Mutating a nanobody against a Flavobacterium nucleotidyl transferase domain

The target was a polymerase nucleotidyl transferase domain-containing protein from Flavobacterium, possibly just one domain of it. The site spanned strands, helices and loops, mixing hydrophobic and charged side chains.

Target sequence: MEVNIINEIKTIAERYCDHSFFVFGSYITNGKTYGDIDILIIYKTIDHIEQIRRDFQKINSYEIFHLMFLSYEEEEEIKFIKKVEAVDISGNWQL

Starting nanobody (VHH), the first working design: EVQLQASGGGFVQPGGSLRLSCAASGYSLSRYYIGWFRQAPGKEREFVSAIRGSGSPYTYYADSVKGRFTISRDNSKNTVYLQMNSLRAEDTATYYCAPLGGGGFSSRGGRPDYWGQGTQVTVSS

Predicted starting complex, target first:
């Protein structure tokens, strides 16, 4: 069951290869349970944000997704990835 | 676009407290993470705190404010708060609130008008 939800998120991420998708919050750091999943999307262009929101809304599961969007520049200012120890699930993040 | 209005700043002595408010109009906070940011003259804008807009109120704090500041929300008032305790001179800044999930705060090239005028907090002896 939890393998299916991660695969669904990765399937969405594959549609947006110039974006990086991360998971953070208690879903990653503690034992996986039913509930909320926090997703961070680092985007290079703003054009896809609404479509990404719609793609996540179509996932039929018990989990509720909370999406956060940051541009590369915003992440450099905030350094949120390190702050919440977000896990890259897209494989697109540049170090 | 999401519009948020920060208020509640003022002058306070070191060790004092202030409570900032961030009210949304024309939309629900539930779709967003809401962040507090601050900028002192001549410094880069820095992250202060964030809260999830709905569900469990997951919160995040910059190290410099952890233990002194508390972010909270009241969804019935469509408002986020920042309780600032044990204030120090280095907390002096203009404070802004903005959505982290709206996809917009840096799309304007980091322009101050996206975040409104903010609210001034001044901590002085």
């Amino acid at each position: 069951m939890e393998v299916n939800i991660i695969n669904e998120i990765k399937t969405i991420a594959e549609r947006y290869c110039d974006h990086s998708f991360f998971v953070f919050g208690s879903y990653i750091t503690n034992g996986k349970t039913y509930g909320d999943i926090d997703i961070l999307i680092i985007y290079k262009t703003i054009d896809h944000i609404e479509q990404i929101r719609r793609d996540f809304q179509k996932i039929n599961s018990y989990e509720i997704f909370h999406l956060m969007f940051l541009s590369y520049e915003e992440e450099e200012e905030i350094k949120f990835i390190k702050k919440v120890e977000a896990v890259d699930i897209s494989g697109n993040w540049q170090l | 676009e999401v519009q948020l209005q920060a208020s509640g700043g003022g002058f306070v002595q070191p060790g004092g407290s202030l409570r900032l408010s961030c009210a949304a109009s024309g939309y629900s906070l539930s779709r967003y993470y809401i962040g507090w940011f601050r900028q002192a003259p001549g410094k880069e804008r820095e992250f202060v705190s964030a809260i999830r807009g709905s569900g469990s109120p997951y919160t995040y704090y910059a190290d410099s404010v952890k233990g002194r500041f508390t972010i909270s929300r009241d969804n019935s008032k469509n408002t986020v708060y920042l309780q600032m305790n044990s204030l120090r001179a280095e907390d002096t800044a203009t404070y802004y609130c903005a959505p982290l999930g709206g996809g917009g705060f840096s799309s304007r090239g980091g322009r101050p008008d996206y975040w409104g005028q903010g609210t001034q907090v001044t901590v002085s002896s």

Numbering ran sequentially along each chain, not by an antibody scheme, and all mutations were in the binder. Structures were predicted and binding outcomes inferred from them, with nothing measured.

The first candidate was S107E in CDR3, where the serine grazed target E74. It was predicted to be neutral and was not kept. The glutamate found no lasting partner, perhaps unsurprisingly beside an acidic helix.

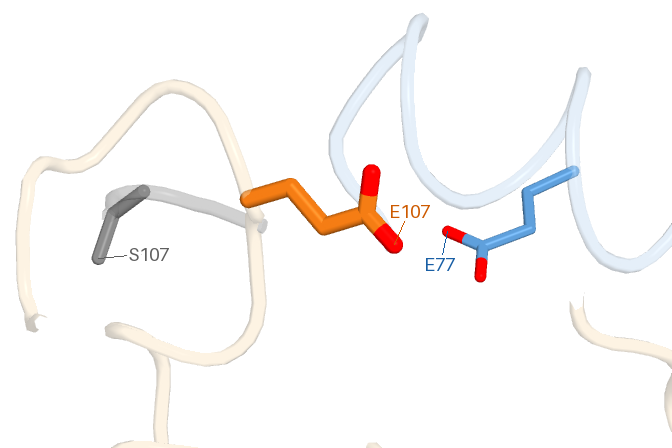
S107E near target E77, with the old binder overlaid on the new pose, the old side chain gray, the new one orange and target residues blue. Dashes in these pictures mark polar contacts in a single prediction; only those that persist from model to model count as bonds in the text.

In Y58F+G109R, the CDR2 tyrosine had brushed target S26 and D38, while the CDR3 glycine had no stable contact. The pair outperformed in silico and became the working design. F58 packed against target F24, F80 and V84, and R109 stayed free. Binder Y60 gained a hydrogen bond to the target I78 backbone and binder D63 a salt bridge to target K83, while binder R52 stopped packing on target D36. Losing the hydroxyl plausibly let the ring settle among hydrophobic neighbors, though neither mutation was tested alone.

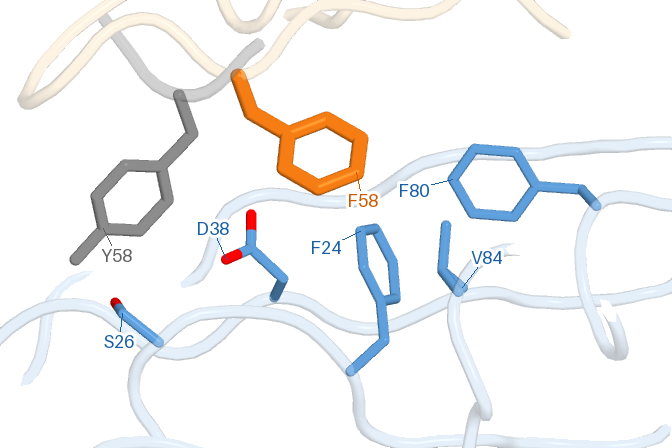
Y58F with target F24, S26, D38, F80 and V84.

Y33M replaced a CDR1 tyrosine that lay against target F24, H66, L67 and M68 and hydrogen-bonded to D38. It was predicted to weaken binding. The methionine reached only target M68 and F80, and the pose shifted, trading several contacts for others. A flexible chain probably could not replace both a broad ring and its hydroxyl.

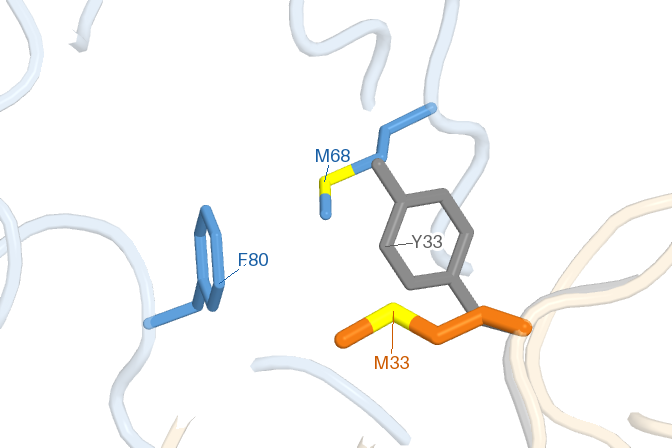
Y33M with target M68 and F80, the old binder overlaid on the new pose.

F105M changed a CDR3 residue that rested on target E74, E77 and I78, with a backbone hydrogen bond to E74. This candidate underperformed in silico. Methionine kept only the E74 contacts, and binder F58 lost target F80 and V84, suggesting that the ring had helped seat the wider interface.

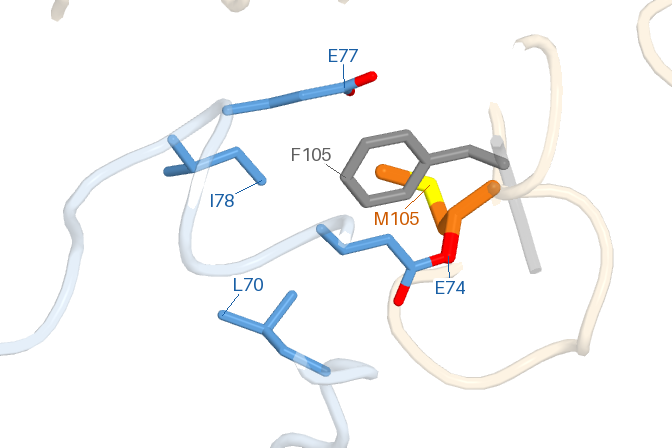
F105M with target L70, E74, E77 and I78.

Next came S30R+Y32F+R52Y. In CDR1, S30 skimmed target H66 and Y32 packed on target R53; in CDR2, R52 formed salt bridges with target D36 and D38 and leaned on H66. The combination was predicted to be strongly deleterious, and no reliable complex emerged. The lost salt bridges were one possible cause.

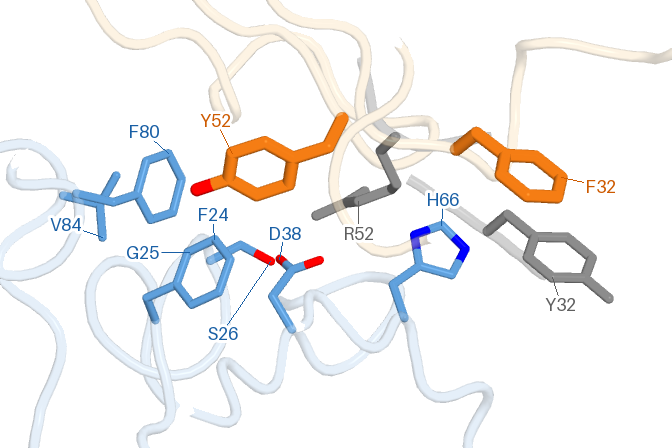
R52Y and Y32F with target residues including F24, D38, H66 and F80.

R52Y+F105Y+R108K altered the same arginine, the ring on the target's E74 helix, and a CDR3 arginine without a steady partner. It underperformed badly in silico. With the pose uncertain, the mutations' effects could not be separated.

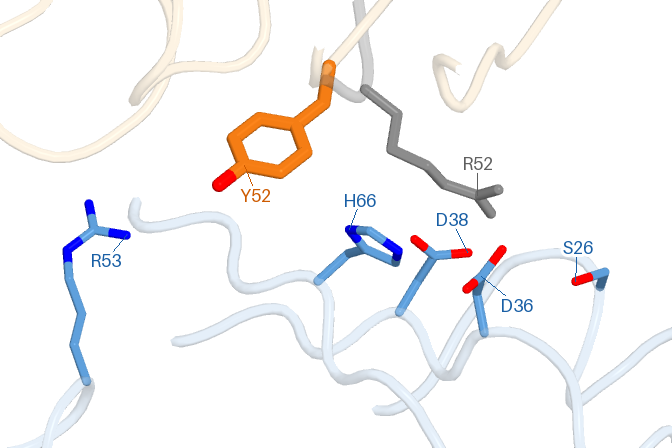
R52Y with target S26, D36, D38, R53 and H66.

R52Y+S54D paired the arginine replacement with a change to a CDR2 serine at the fringe of target H66. Predicted binding weakened sharply, leaving no dependable pose. Removing a positive charge and adding a negative one probably suited the target's aspartates poorly.

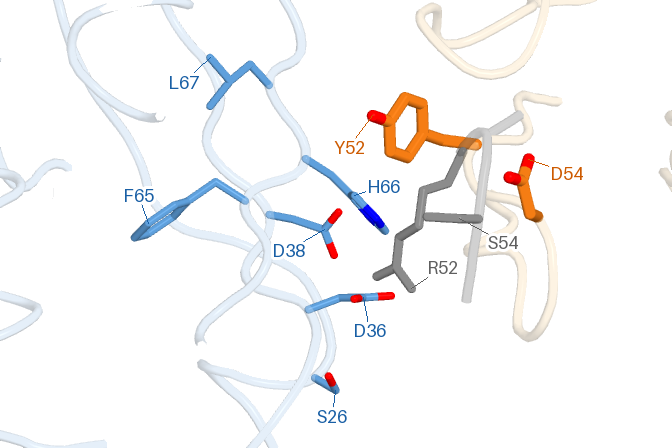
R52Y and S54D with target residues including D36, D38 and H66.

Y33T+L100F+F105N changed the tyrosine over the target strands, a CDR3 leucine on target M68, and the phenylalanine on the E74 helix. The result was predicted to be highly deleterious. No trustworthy pose formed, plausibly because two packing rings had become small polar groups.

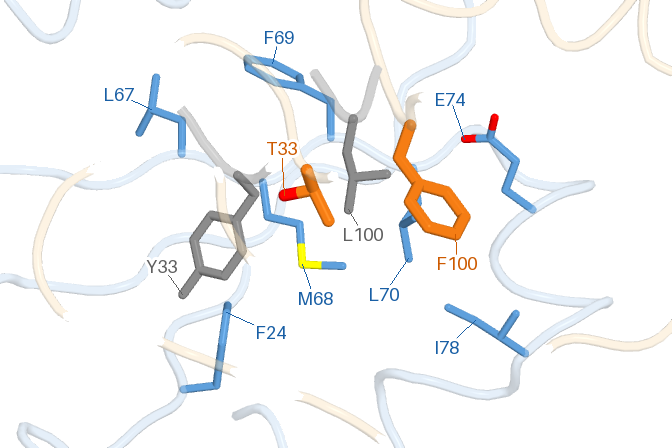
Y33T and L100F with target residues including F24, L67, M68 and L70.

R52Y was then tried alone, replacing the partner of target D36 and D38. It greatly underperformed in silico, again without a credible pose. This mutation was therefore enough to explain the earlier losses that included it, probably because neutral tyrosine cannot form salt bridges.

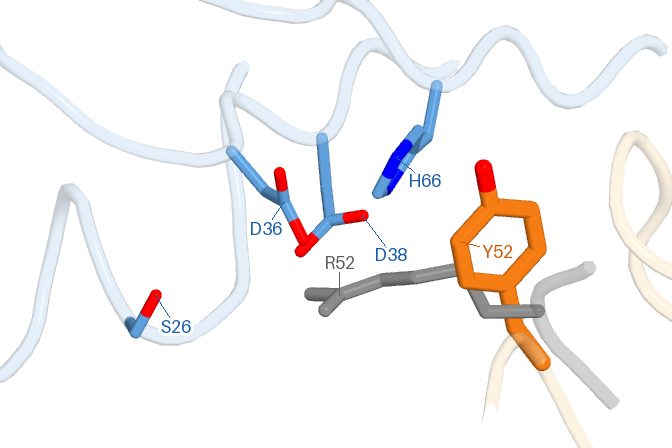
R52Y with target S26, D36, D38 and H66.

G102L enlarged a CDR3 glycine in slight contact with target Y43, I46 and I49. Predicted binding was essentially unchanged, and the working design stood. The leucine merely grazed target I46, apparently burying little, while binder R31 came near the like-charged target R53.

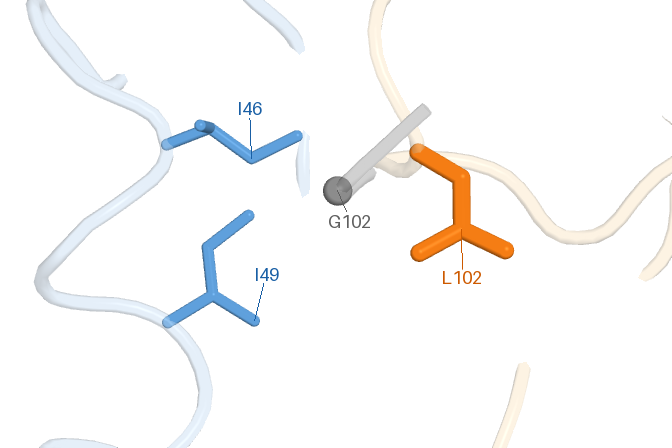
G102L with target I46 and I49.

In Y32W+F58I+R111M, Y32 had rested on target R53, F58 on target F24, F80 and V84, and R111 in CDR3 on nothing consistently. The set was predicted to weaken binding severely and gave no reliable pose. Isoleucine may have fitted the aromatic patch poorly, but it was not isolated.

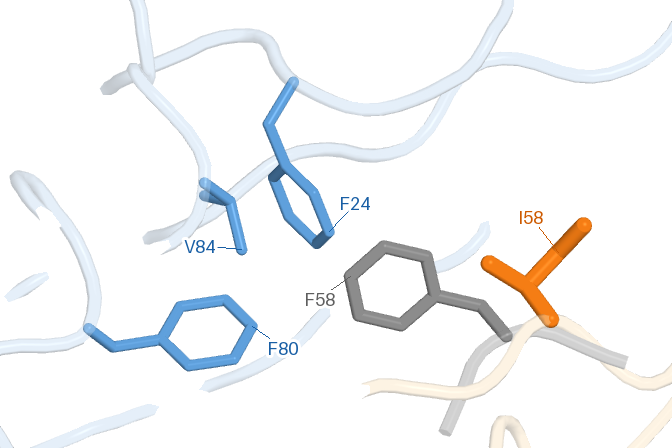
F58I with target F24, F80 and V84.

R31N+L100F+G102I changed a CDR1 arginine that brushed target R53 and Q57, the leucine on target M68, and the glycine near target I46. It was predicted to be beneficial and became the working design. F100 covered target L70 as well as M68, N31 only skimmed target R53, and I102 made no steady contact. Wider hydrophobic packing or less charge repulsion could have helped; the credit remained shared.

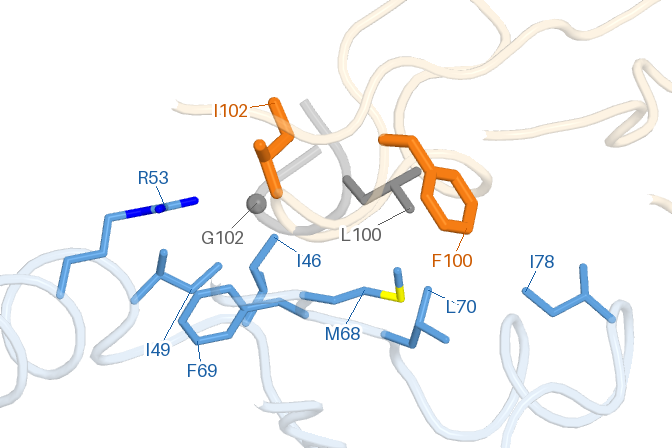
R31N+L100F+G102I, showing the latter two mutations with target residues including I49, R53, M68 and L70.

G101L+G104Y replaced two CDR3 glycines, the first lightly touching target F69 and the second target Y43 and E74. The pair underperformed heavily in silico. L101 packed on target F69, and Y104 on E74 with a backbone hydrogen bond, but the pose moved and binder Y33 lost target L67. The mostly added contacts did not explain the drop; the loop may have needed glycine's flexibility.

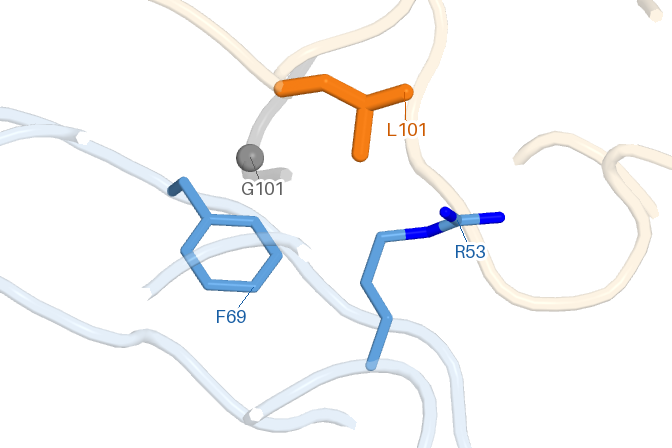
G101L with target R53 and F69, the old binder overlaid on the new pose.

Y33Q+R52S changed the tyrosine bonded to target D38 and the arginine beside it, whose salt bridge was now to D38 alone. A large loss of binding was predicted, with no convincing pose. Both partners of that aspartate had gone, a likely cause.

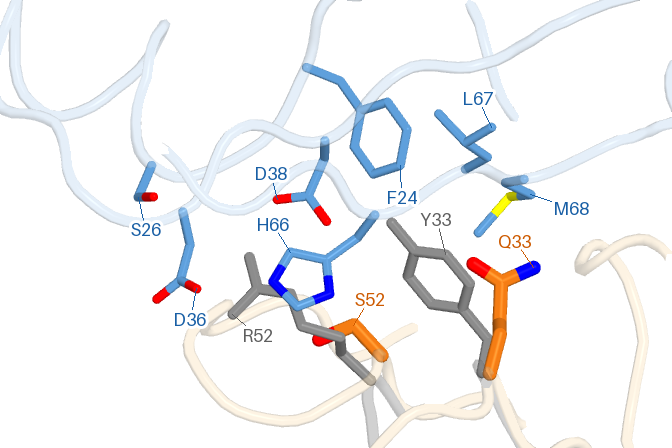
Y33Q and R52S overlaid on the earlier design's pose, with target residues including F24, D38 and H66.

Y33G+S54P involved the same tyrosine and the serine bordering target H66. It too was predicted to be strongly deleterious, and its placement was unresolved. Glycine offered no side chain to pack, and proline may have distorted CDR2.

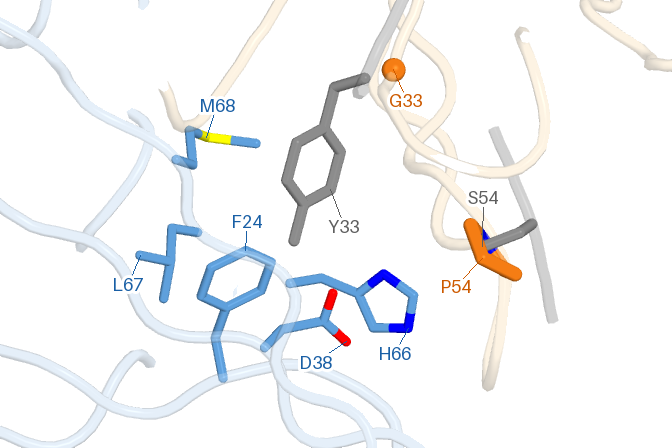
Y33G and S54P overlaid on the earlier design's pose, with target F24, D38, H66, L67 and M68.

In R52Y+G101Q+F105V, the old residues had bridged to target D38, grazed target F69, and packed on target E74 and E77, respectively. The candidate underperformed by a wide margin in silico and lacked a reliable pose. Since R52Y alone had done the same, little could be learned about its companions.

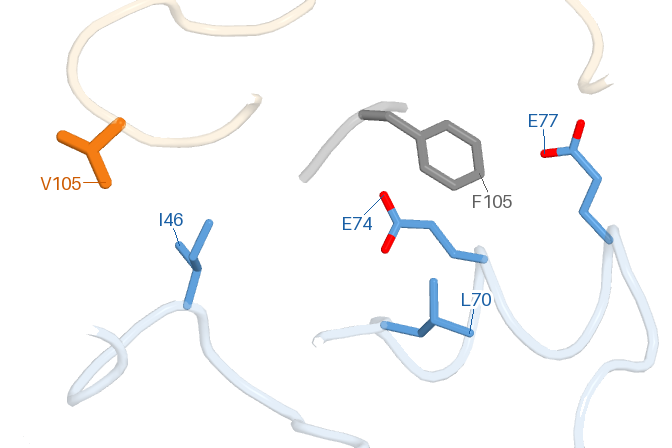
F105V overlaid on the earlier design's pose, with target I46, L70, E74 and E77.

Y33I+R52L+I102W replaced both partners of target D38 and an isoleucine with no lasting contact. Predicted binding fell steeply, and no pose could be trusted. Aliphatic side chains presumably left the aspartate without polar support.

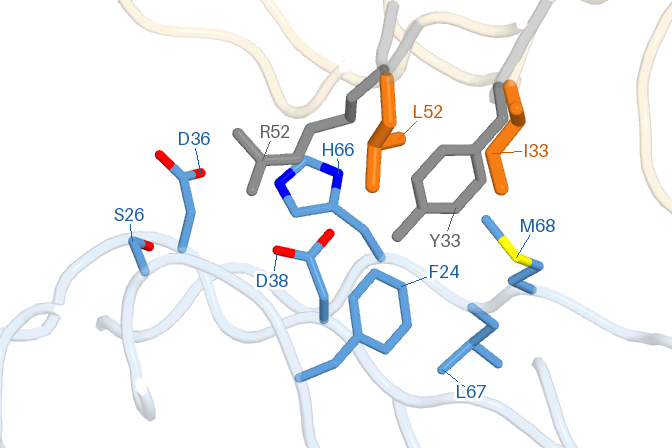
Y33I and R52L overlaid on the earlier design's pose, with target residues including D36, D38, H66 and M68.

N31K changed the asparagine at the edge of target R53. It was predicted to be neutral and was set aside. The lysine held no steady contact, although binder R52 added packing on target D38 and binder S106 engaged target E74. Restoring a positive charge cost little, which argued against repulsion at this position mattering much.

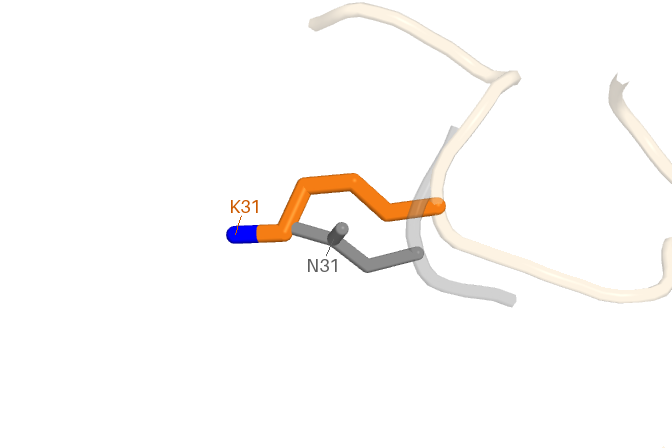
N31K, with no target residue close enough to be drawn.

S107W replaced a CDR3 serine that by then had no stable contact. It was predicted to strengthen binding and became the working design. The tryptophan lay across target E74, E77 and I78 and hydrogen-bonded to E77. Binder R108 gained a salt bridge to target E77 and binder I102 a backbone hydrogen bond to target R53, while binder F105 let go of target E74. The indole seemed to take over the helix face, offering a broad surface and a hydrogen-bond donor that glutamate had lacked.

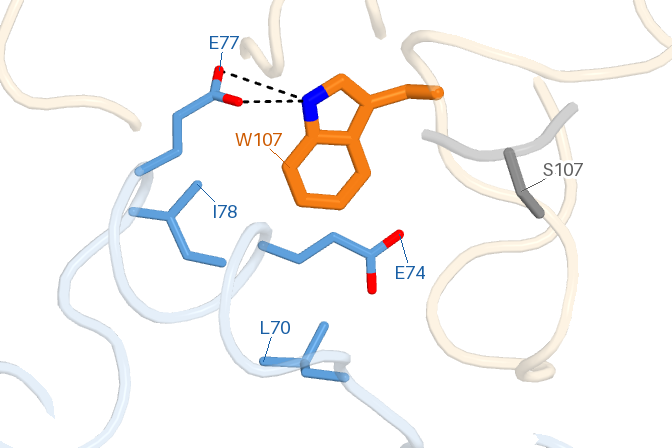
S107W with target L70, E74, E77 and I78, the old binder overlaid on the new pose.

This was the best design overall, carrying R31N+Y58F+L100F+G102I+S107W+G109R. It far outperformed the start in silico, with a confidently modelled interface.

Final sequence: EVQLQASGGGFVQPGGSLRLSCAASGYSLSNYYIGWFRQAPGKEREFVSAIRGSGSPFTYYADSVKGRFTISRDNSKNTVYLQMNSLRAEDTATYYCAPFGIGGFSWRRGRPDYWGQGTQVTVSS

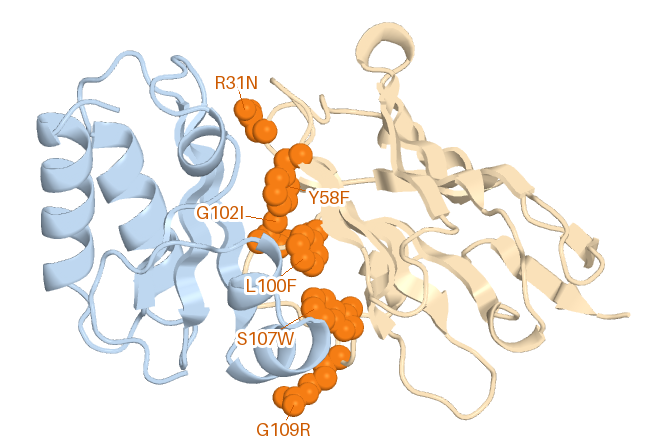
The final complex, with the target pale blue, the binder pale orange and the side chains that differ from the start as orange spheres.

For this target, the predictions favored a binder that met D38 with both a positive charge, from binder R52, and a hydroxyl-bearing ring, from binder Y33. They favored aromatic side chains elsewhere too: binder F58 on target F24, F80 and V84, binder F100 on target M68 and L70, and binder W107 along target E74, E77 and I78, although F58 and F100 only arrived alongside other mutations. In the final model, framework F47 and Y60 added packing on target I78, and charges were matched by binder D63 with target K83, binder R108 with target E77, and binder R109 with target E73. Binder positions 31 and 102 appeared tolerant. The predictions disfavored replacing binder R52 or Y33, trading the F105 ring for methionine while it held the helix, and enlarging binder G101 and G104 together, even though that added contacts.